Nanobody edits against a DUF1905 domain protein

An exposed strand phenylalanine, flanked by other aromatic side chains and a glycine-containing loop, marks the site on this target, a DUF1905 domain-containing protein from Pseudomonadota. Every verdict on binding here comes from a computed assessment of a modelled structure, with nothing measured.

Target sequence: MLDETFRAKVWTQESTGAWHFVTLPANLSKRIRTLTAGQLKPFGSFRVKARTGLTRWETSLFHDSKRDAFLLPVKADVRRKEKIKIGDAIEVSVSFDLPG

Starting nanobody: QVQLQESGGGTVQPGGSLKLSCSAAPEISPSLKTMGWFRQAPGQEREFVAGIILELELLYYADSVKGRFTISRDNAMNAVYLQMNSVKAEDTAVYYCAAGRLYGYVSDLDEYDYWGQGTQVTVSS

The predicted pose of the binder on its target:
Amino acid sequence: MLDETFRAKVWTQESTGAWHFVTLPANLSKRIRTLTAGQLKPFGSFRVKARTGLTRWETSLFHDSKRDAFLLPVKADVRRKEKIKIGDAIEVSVSFDLPG
Amino acid sequence: QVQLQESGGGTVQPGGSLKLSCSAAPEISPSLKTMGWFRQAPGQEREFVAGIILELELLYYADSVKGRFTISRDNAMNAVYLQMNSVKAEDTAVYYCAAGRLYGYVSDLDEYDYWGQGTQVTVSS
């Protein structure tokens, strides 16, 4: 099981859906790619559990090949409960089971 | 009823280009999260070529086509395209469009709910 905590700023893409994300740090993204490359078929996304402050949620961790990093959606109900806005730096924990 | 329809297949010379299209029926289009292209040559297993997470426009490619093929979408038509450039003999295959209603591994055949009938691409001199 991987369980990691990091700080990142919330950003958004103005495309359909107005998704809000944090980008995982480069060193953590590299570790995840290494741990998942042969087992999880790293094309696309996989399920994770996330937490910030007092709020937990389950979502997908998306690989973004352009950024060479993983993106974590910060859902609207999480943002409302924790009073998170675009540009805020937040401390986020992610966890998932390693394959196999 | 056809839910995914491929078009654009044909014969192309090595080094040439070809553009494949896949359109989703209106009945399924609102539910789709992912679309992808797969291919199968005679005697081979169906293999991943390219995929897209539609709403996020995140793009994925098999190593064998990276730099030569480009996947793109048309939001208005809920269609995806595969631009094939610098084609090689090993690109000869039936190309299948696939679409899924859940996020997951775009390279995994089991992650897709809908499949097209396939379109033949033949690379020959």

Numbering runs sequentially along each chain and follows no antibody scheme. Edited residues belong to the binder, and the residues they touch belong to the target. Each variant is built from and compared with the reference, the best design so far.

Tyr103→Ala + Tyr105→Arg replaces two CDR3 rings, the first resting on target Phe62 and the second on Leu40 and Phe46. The pair is predicted to render the binder far less potent at binding. No reliable pose emerges, perhaps because neither a methyl group nor a charged chain covers these nonpolar surfaces well.

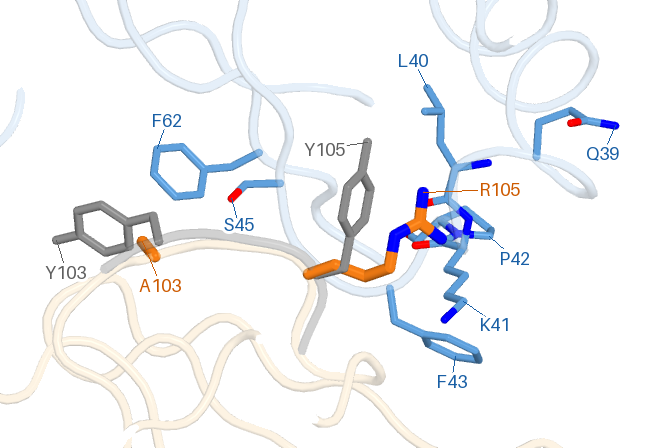
Tyr103→Ala + Tyr105→Arg overlaid on the reference pose, with old side chains gray, new ones orange, and target residues including Leu40 and Phe62 blue. Each close-up shows one of several predicted models, with close polar atoms joined by dashes; only those that persist from model to model count as bonds in the text.

Leu56→Ile + Asp108→Asn alters a CDR2 leucine lying against target Trp19, Phe21 and Phe62, and a CDR3 aspartate with no lasting contact. What this does in the model is sharply reduce binding. The binder has no clear placement, and this variant alone cannot separate the two effects.

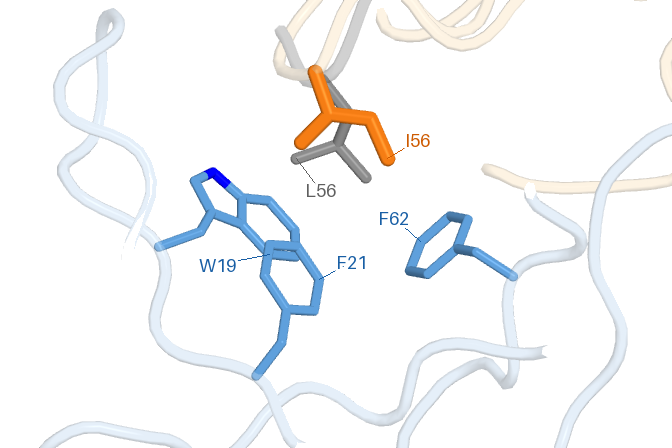
Leu56→Ile on the reference pose, beside target Trp19, Phe21 and Phe62.

Leu56→Thr changes only the leucine on that aromatic cluster. The variant is expected to lose much of its affinity. Its pose is uncertain, and threonine is plausibly too short and polar to cover the rings.

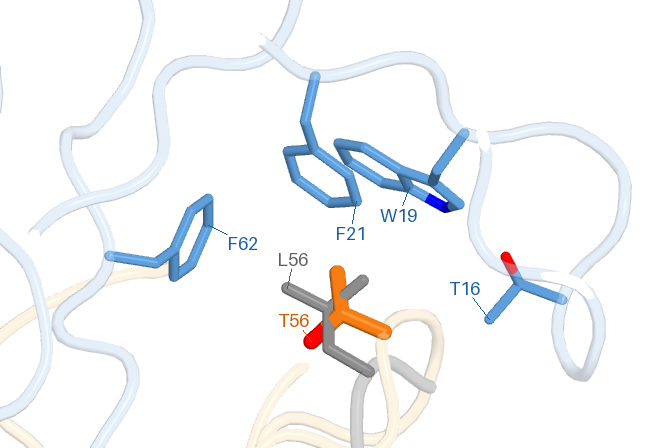
Leu56→Thr with target Thr16, Trp19, Phe21 and Phe62.

Leu56→Ile swaps the same leucine for its isomer. Following this edit, the binder is predicted to bind far more weakly. No dependable interface forms, which suggests that branching next to the backbone fits poorly in this reference, even with hydrophobicity preserved.

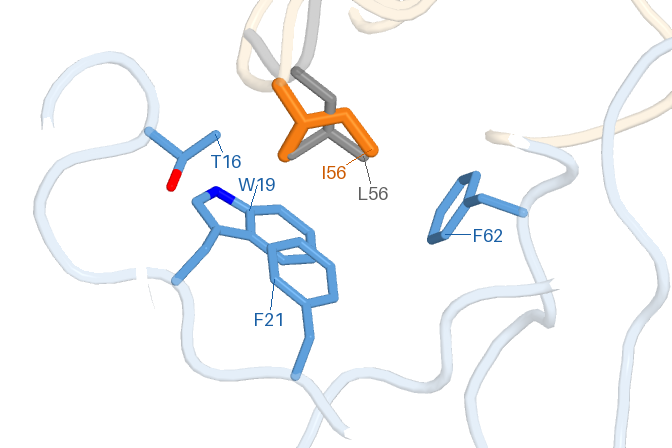
Leu56→Ile with target Thr16, Trp19, Phe21 and Phe62.

Leu56→Phe offers the target's cluster a ring in place of the leucine. What it produces is much weaker computed binding. The model cannot place the binder with confidence, possibly because the rigid ring needs more room than the cluster allows.

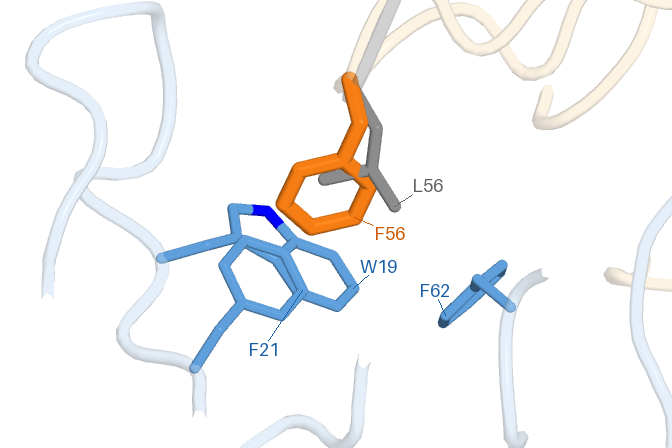
Leu56→Phe on the reference pose, facing target Trp19, Phe21 and Phe62.

Ile53→Val + Leu58→Ser + Tyr60→Asp + Tyr105→Arg spans two loops. In CDR2, Ile53 touches target Gly44 and Phe62, Leu58 touches Phe62 and Asp64, and Tyr60 lies on Phe43, Gly44 and His63, hydrogen bonding to the His63 backbone. Tyr105 covers Leu40 and Phe46. In the prediction, these edits render the binder far less potent. No pose stands out, probably because so much nonpolar surface goes at once.

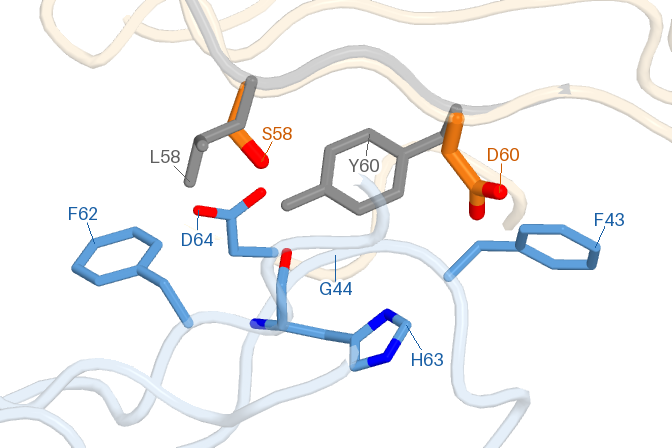
Leu58→Ser + Tyr60→Asp on the reference pose, near target Phe43, His63 and Asp64.

Tyr105→Trp enlarges the CDR3 ring on target Leu40 and Phe46. Its effect is to boost predicted binding, and the variant becomes the reference. Tryptophan leaves Leu40, keeps Phe46, and reaches Thr36, Phe43, Gly44 and Ser45, with a backbone-to-backbone hydrogen bond to Ser45. The broader indole likely seats CDR3 more fully along the target loop.

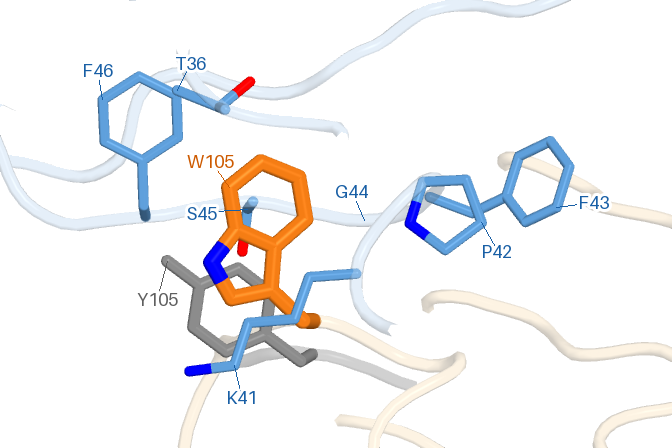
Tyr105→Trp with target Thr36, Phe43, Ser45 and Phe46.

Leu56→Thr + Tyr60→Phe + Tyr103→Asp + Ser107→Pro edits the leucine on the cluster, the tyrosine bonded to target His63, the ring now touching Trp19 and Phe62, and a CDR3 serine against Phe43. The variant is predicted to lose a great deal of affinity. It has no settled pose. Threonine has already fared badly alone, and the lost Tyr60 hydroxyl or a charge beside the target's rings may add to the cost.

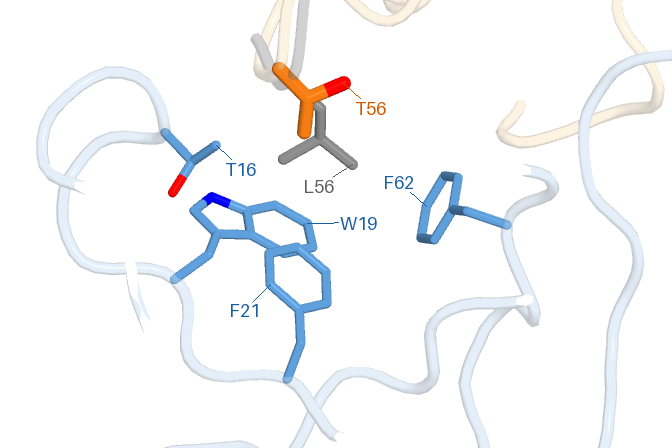
Leu56→Thr on the reference pose, near target Trp19, Phe21 and Phe62.

Tyr60→His + Tyr103→His shrinks the rings that meet target His63 and Phe62, respectively. After these edits, the modelled binder binds much more weakly. Its position is unresolved, and the smaller, more polar imidazoles may reproduce neither the packing nor the reach of tyrosine.

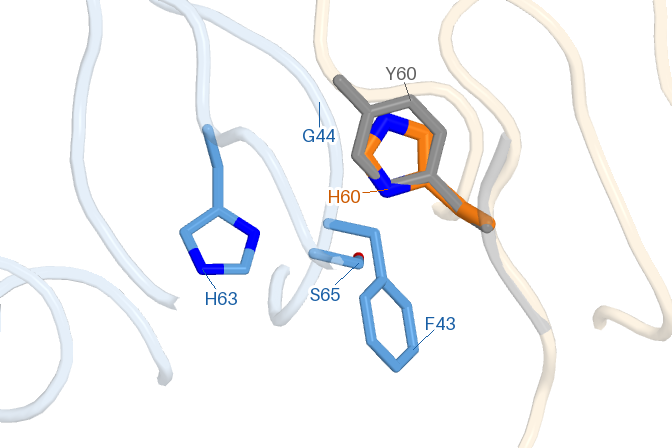
Tyr60→His on the reference pose, beside target Phe43, Gly44 and His63.

Tyr103→Thr + Ser107→Arg changes the CDR3 ring on target Trp19 and Phe62 and the serine on Phe43. The result is far weaker predicted binding. No contacts can be trusted, and either the missing ring or the bulky cation could be responsible.

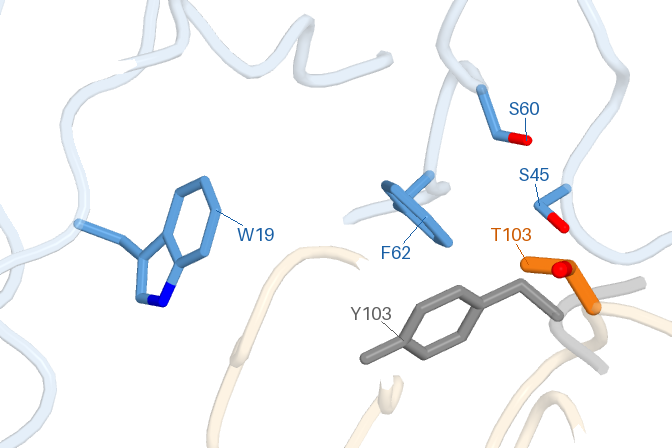
Tyr103→Thr with target Trp19, Ser45, Ser60 and Phe62.

Glu55→Pro + Tyr103→Asn + Val106→Ile + Ser107→Ala edits those two positions and two more. Glu55 in CDR2 lies against target Trp19 and hydrogen bonds to it, while Val106 in CDR3 touches Phe43 and Gly44 and pairs its backbone with that of Phe43. The set is expected to leave the binder much less potent. No convincing complex forms, perhaps because proline distorts CDR2 or asparagine leaves Phe62 uncovered.

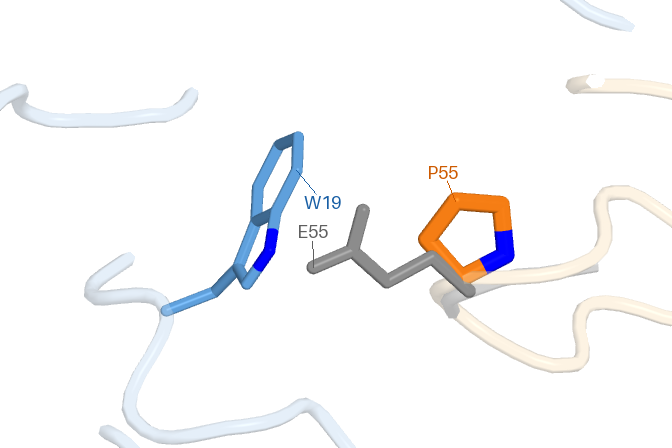
Glu55→Pro on the reference pose, next to target Trp19.

Tyr103→Trp + Val106→Phe enlarges the side chains on target Phe62 and Phe43, respectively. What this does, basically, is cut predicted binding steeply. The pose becomes unreliable, and crowding at either position is a plausible cause.

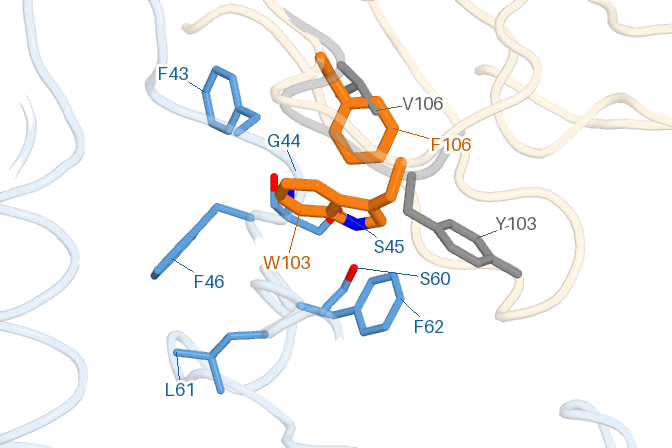
Tyr103→Trp + Val106→Phe on the reference pose, near target Phe43, Gly44 and Phe62.

Ile53→Trp + Leu56→Ser replaces two CDR2 residues that share target Phe62. This variant is computed to lose affinity heavily. It finds no clear seat, and the indole may clash near Gly44 while serine leaves the aromatic cluster bare.

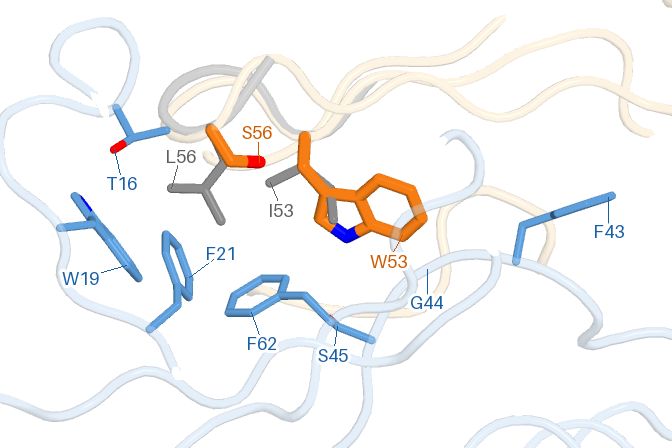
Ile53→Trp + Leu56→Ser on the reference pose, near target Trp19, Gly44 and Phe62.

Leu56→Pro + Tyr60→Val + Tyr103→Lys + Val106→Leu alters two residues on target Phe62 and two on Phe43. Following these edits, the binder is expected to bind far more weakly. No credible pose remains, likely because both halves of the interface are disturbed.

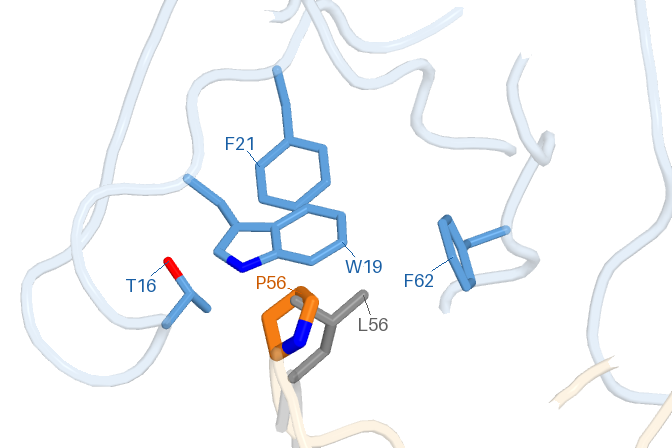
Leu56→Pro on the reference pose, beside target Trp19, Phe21 and Phe62.

Leu56→Asn + Tyr103→Leu + Trp105→Ser + Val106→Gly changes two residues on the aromatic cluster and two along the target's Phe43 loop. What it produces is much weaker modelled binding. The binder's placement is doubtful, as might follow from reduced packing and a more flexible CDR3.

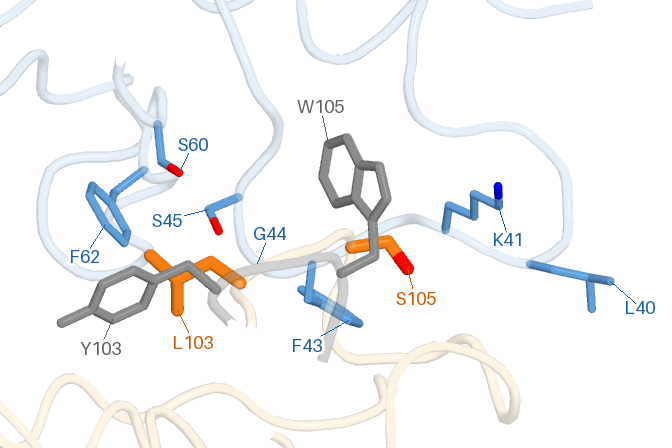
Tyr103→Leu + Trp105→Ser on the reference pose, near target Phe43, Ser45 and Phe62.

Glu57→Gly + Leu59→Thr + Tyr103→Phe + Ser107→Gln includes two peripheral CDR2 residues: Glu57 has no lasting contact, and Leu59 grazes target Ser65. Tyr103 sits on Trp19 and Phe62, and Ser107 on Phe43. The edits are predicted to render the binder more potent, and all four enter the reference. Phe103 retains the ring's contacts, while Gln107 stays on Phe43 and adds a hydrogen bond to the Lys41 backbone. Gly57 brushes Gln13, and Thr59 still grazes Ser65. Elsewhere, binder Ile53, Leu58 and Trp105 lose touch with Gly44, Phe62 and Thr36, respectively. A preserved ring and a new hydrogen bond may explain the gain, though no edit is isolated.

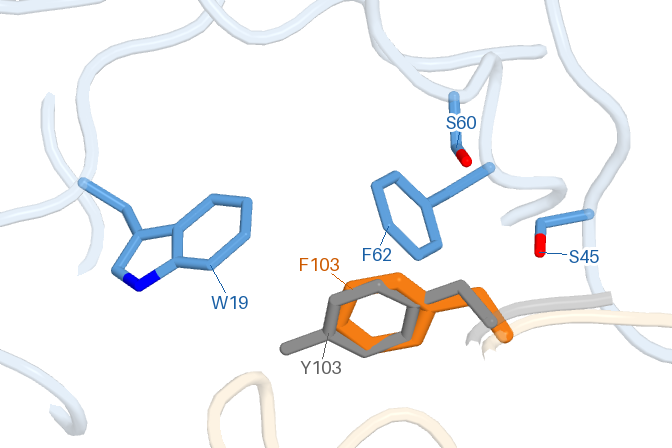
Tyr103→Phe with target Trp19, Ser45, Ser60 and Phe62.

Leu56→Ile + Asp108→Asn is applied to this reference, where Leu56 lies on the cluster and its backbone hydrogen bonds to target Gln13, and Asp108 has no stable partner. What the pair does here is boost predicted binding, and both edits are carried forward. Ile56 keeps Trp19, Phe21 and Phe62, adds Thr16 and drops the Gln13 bond. Asn108 has no lasting contact, and binder Trp105 regains Thr36. The same pair fares very poorly in the starting design, so the intervening edits matter. One possibility is that neighbouring Gly57 lets CDR2 adjust to isoleucine.

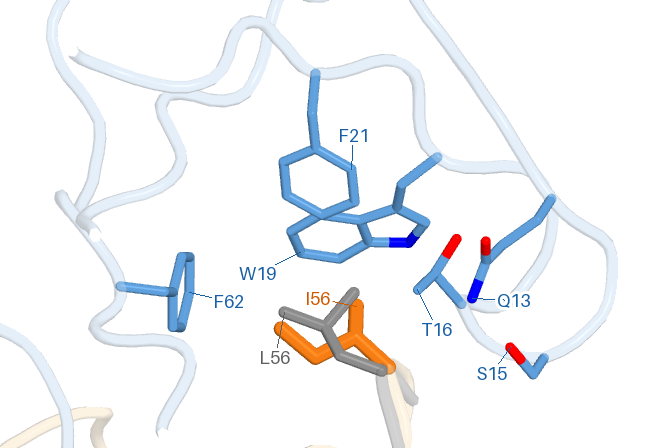
Leu56→Ile with target Gln13, Thr16, Trp19, Phe21 and Phe62.

Leu58→Ser shortens the CDR2 residue resting on target Asp64. The variant is predicted to lose much of its affinity. Serine only brushes His63, and although binder Ile53 regains Gly44, the Asp64 contact is gone. Leucine's bulk probably supports this edge of the interface.

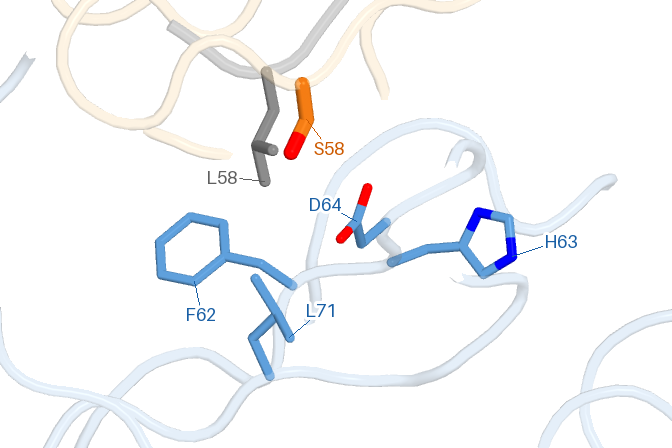
Leu58→Ser with target Phe62, His63, Asp64 and Leu71.

Tyr60→Trp replaces the CDR2 ring that lies on target Phe43, Gly44 and His63 and bonds to the His63 backbone. Following this edit, the modelled binder binds far more weakly. No reliable pose is found, suggesting that the indole is too wide or cannot replace tyrosine's hydrogen bond.

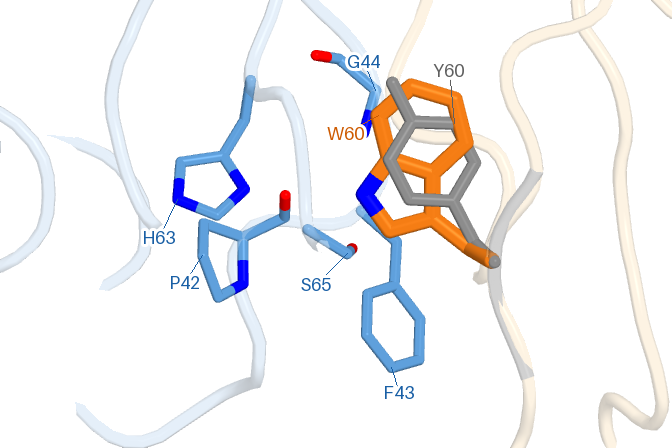
Tyr60→Trp on the reference pose, beside target Phe43, Gly44 and His63.

The best design overall carries Leu56→Ile + Glu57→Gly + Leu59→Thr + Tyr103→Phe + Tyr105→Trp + Ser107→Gln + Asp108→Asn. It is predicted to bind far better than the start, through a confidently modelled interface.

Final sequence: QVQLQESGGGTVQPGGSLKLSCSAAPEISPSLKTMGWFRQAPGQEREFVAGIILEIGLTYYADSVKGRFTISRDNAMNAVYLQMNSVKAEDTAVYYCAAGRLFGWVQNLDEYDYWGQGTQVTVSS

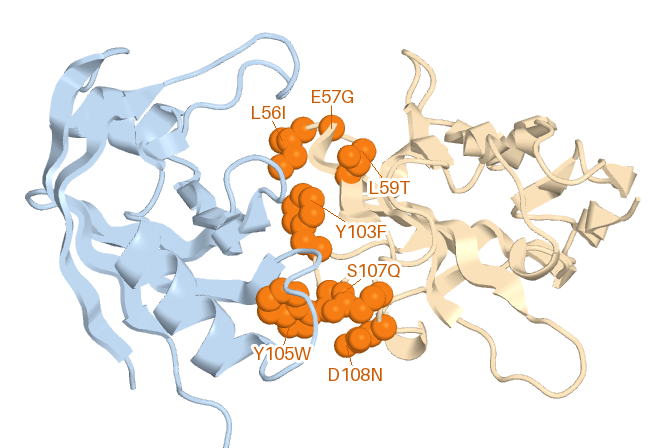
The whole final complex, with the target pale blue, the binder pale orange, and side chains that differ from the start as orange spheres.

The predictions favor a binder that covers two neighbouring patches with closely fitted, mostly nonpolar side chains. On the target's Trp19, Phe21 and Phe62 cluster, they favor a branched aliphatic residue at binder position 56: leucine, or isoleucine in the later background only. A six-membered aromatic ring at 103 accompanies it, along with Ile53 on Phe62 and Glu55 on Trp19, although these three positions are only edited in combinations. Leu58 covers target Asp64 at the edge.

Along the target's Lys41 to Phe46 stretch, the predictions favor tryptophan at 105 and tyrosine at 60, which also bonds to the His63 backbone. Binder Gly104 and Val106 pair backbones with Ser45 and Phe43, and Gln107 reaches the Lys41 backbone. From the framework, Phe48 meets Phe43 and Asp63 forms a salt bridge with Lys41.

The predictions disfavor threonine or phenylalanine at 56, serine at 58 and tryptophan at 60, each as a single edit. They also disfavor every combination tried that replaces Tyr60 or Val106, removes the ring at 105, or puts anything other than tyrosine or phenylalanine at 103.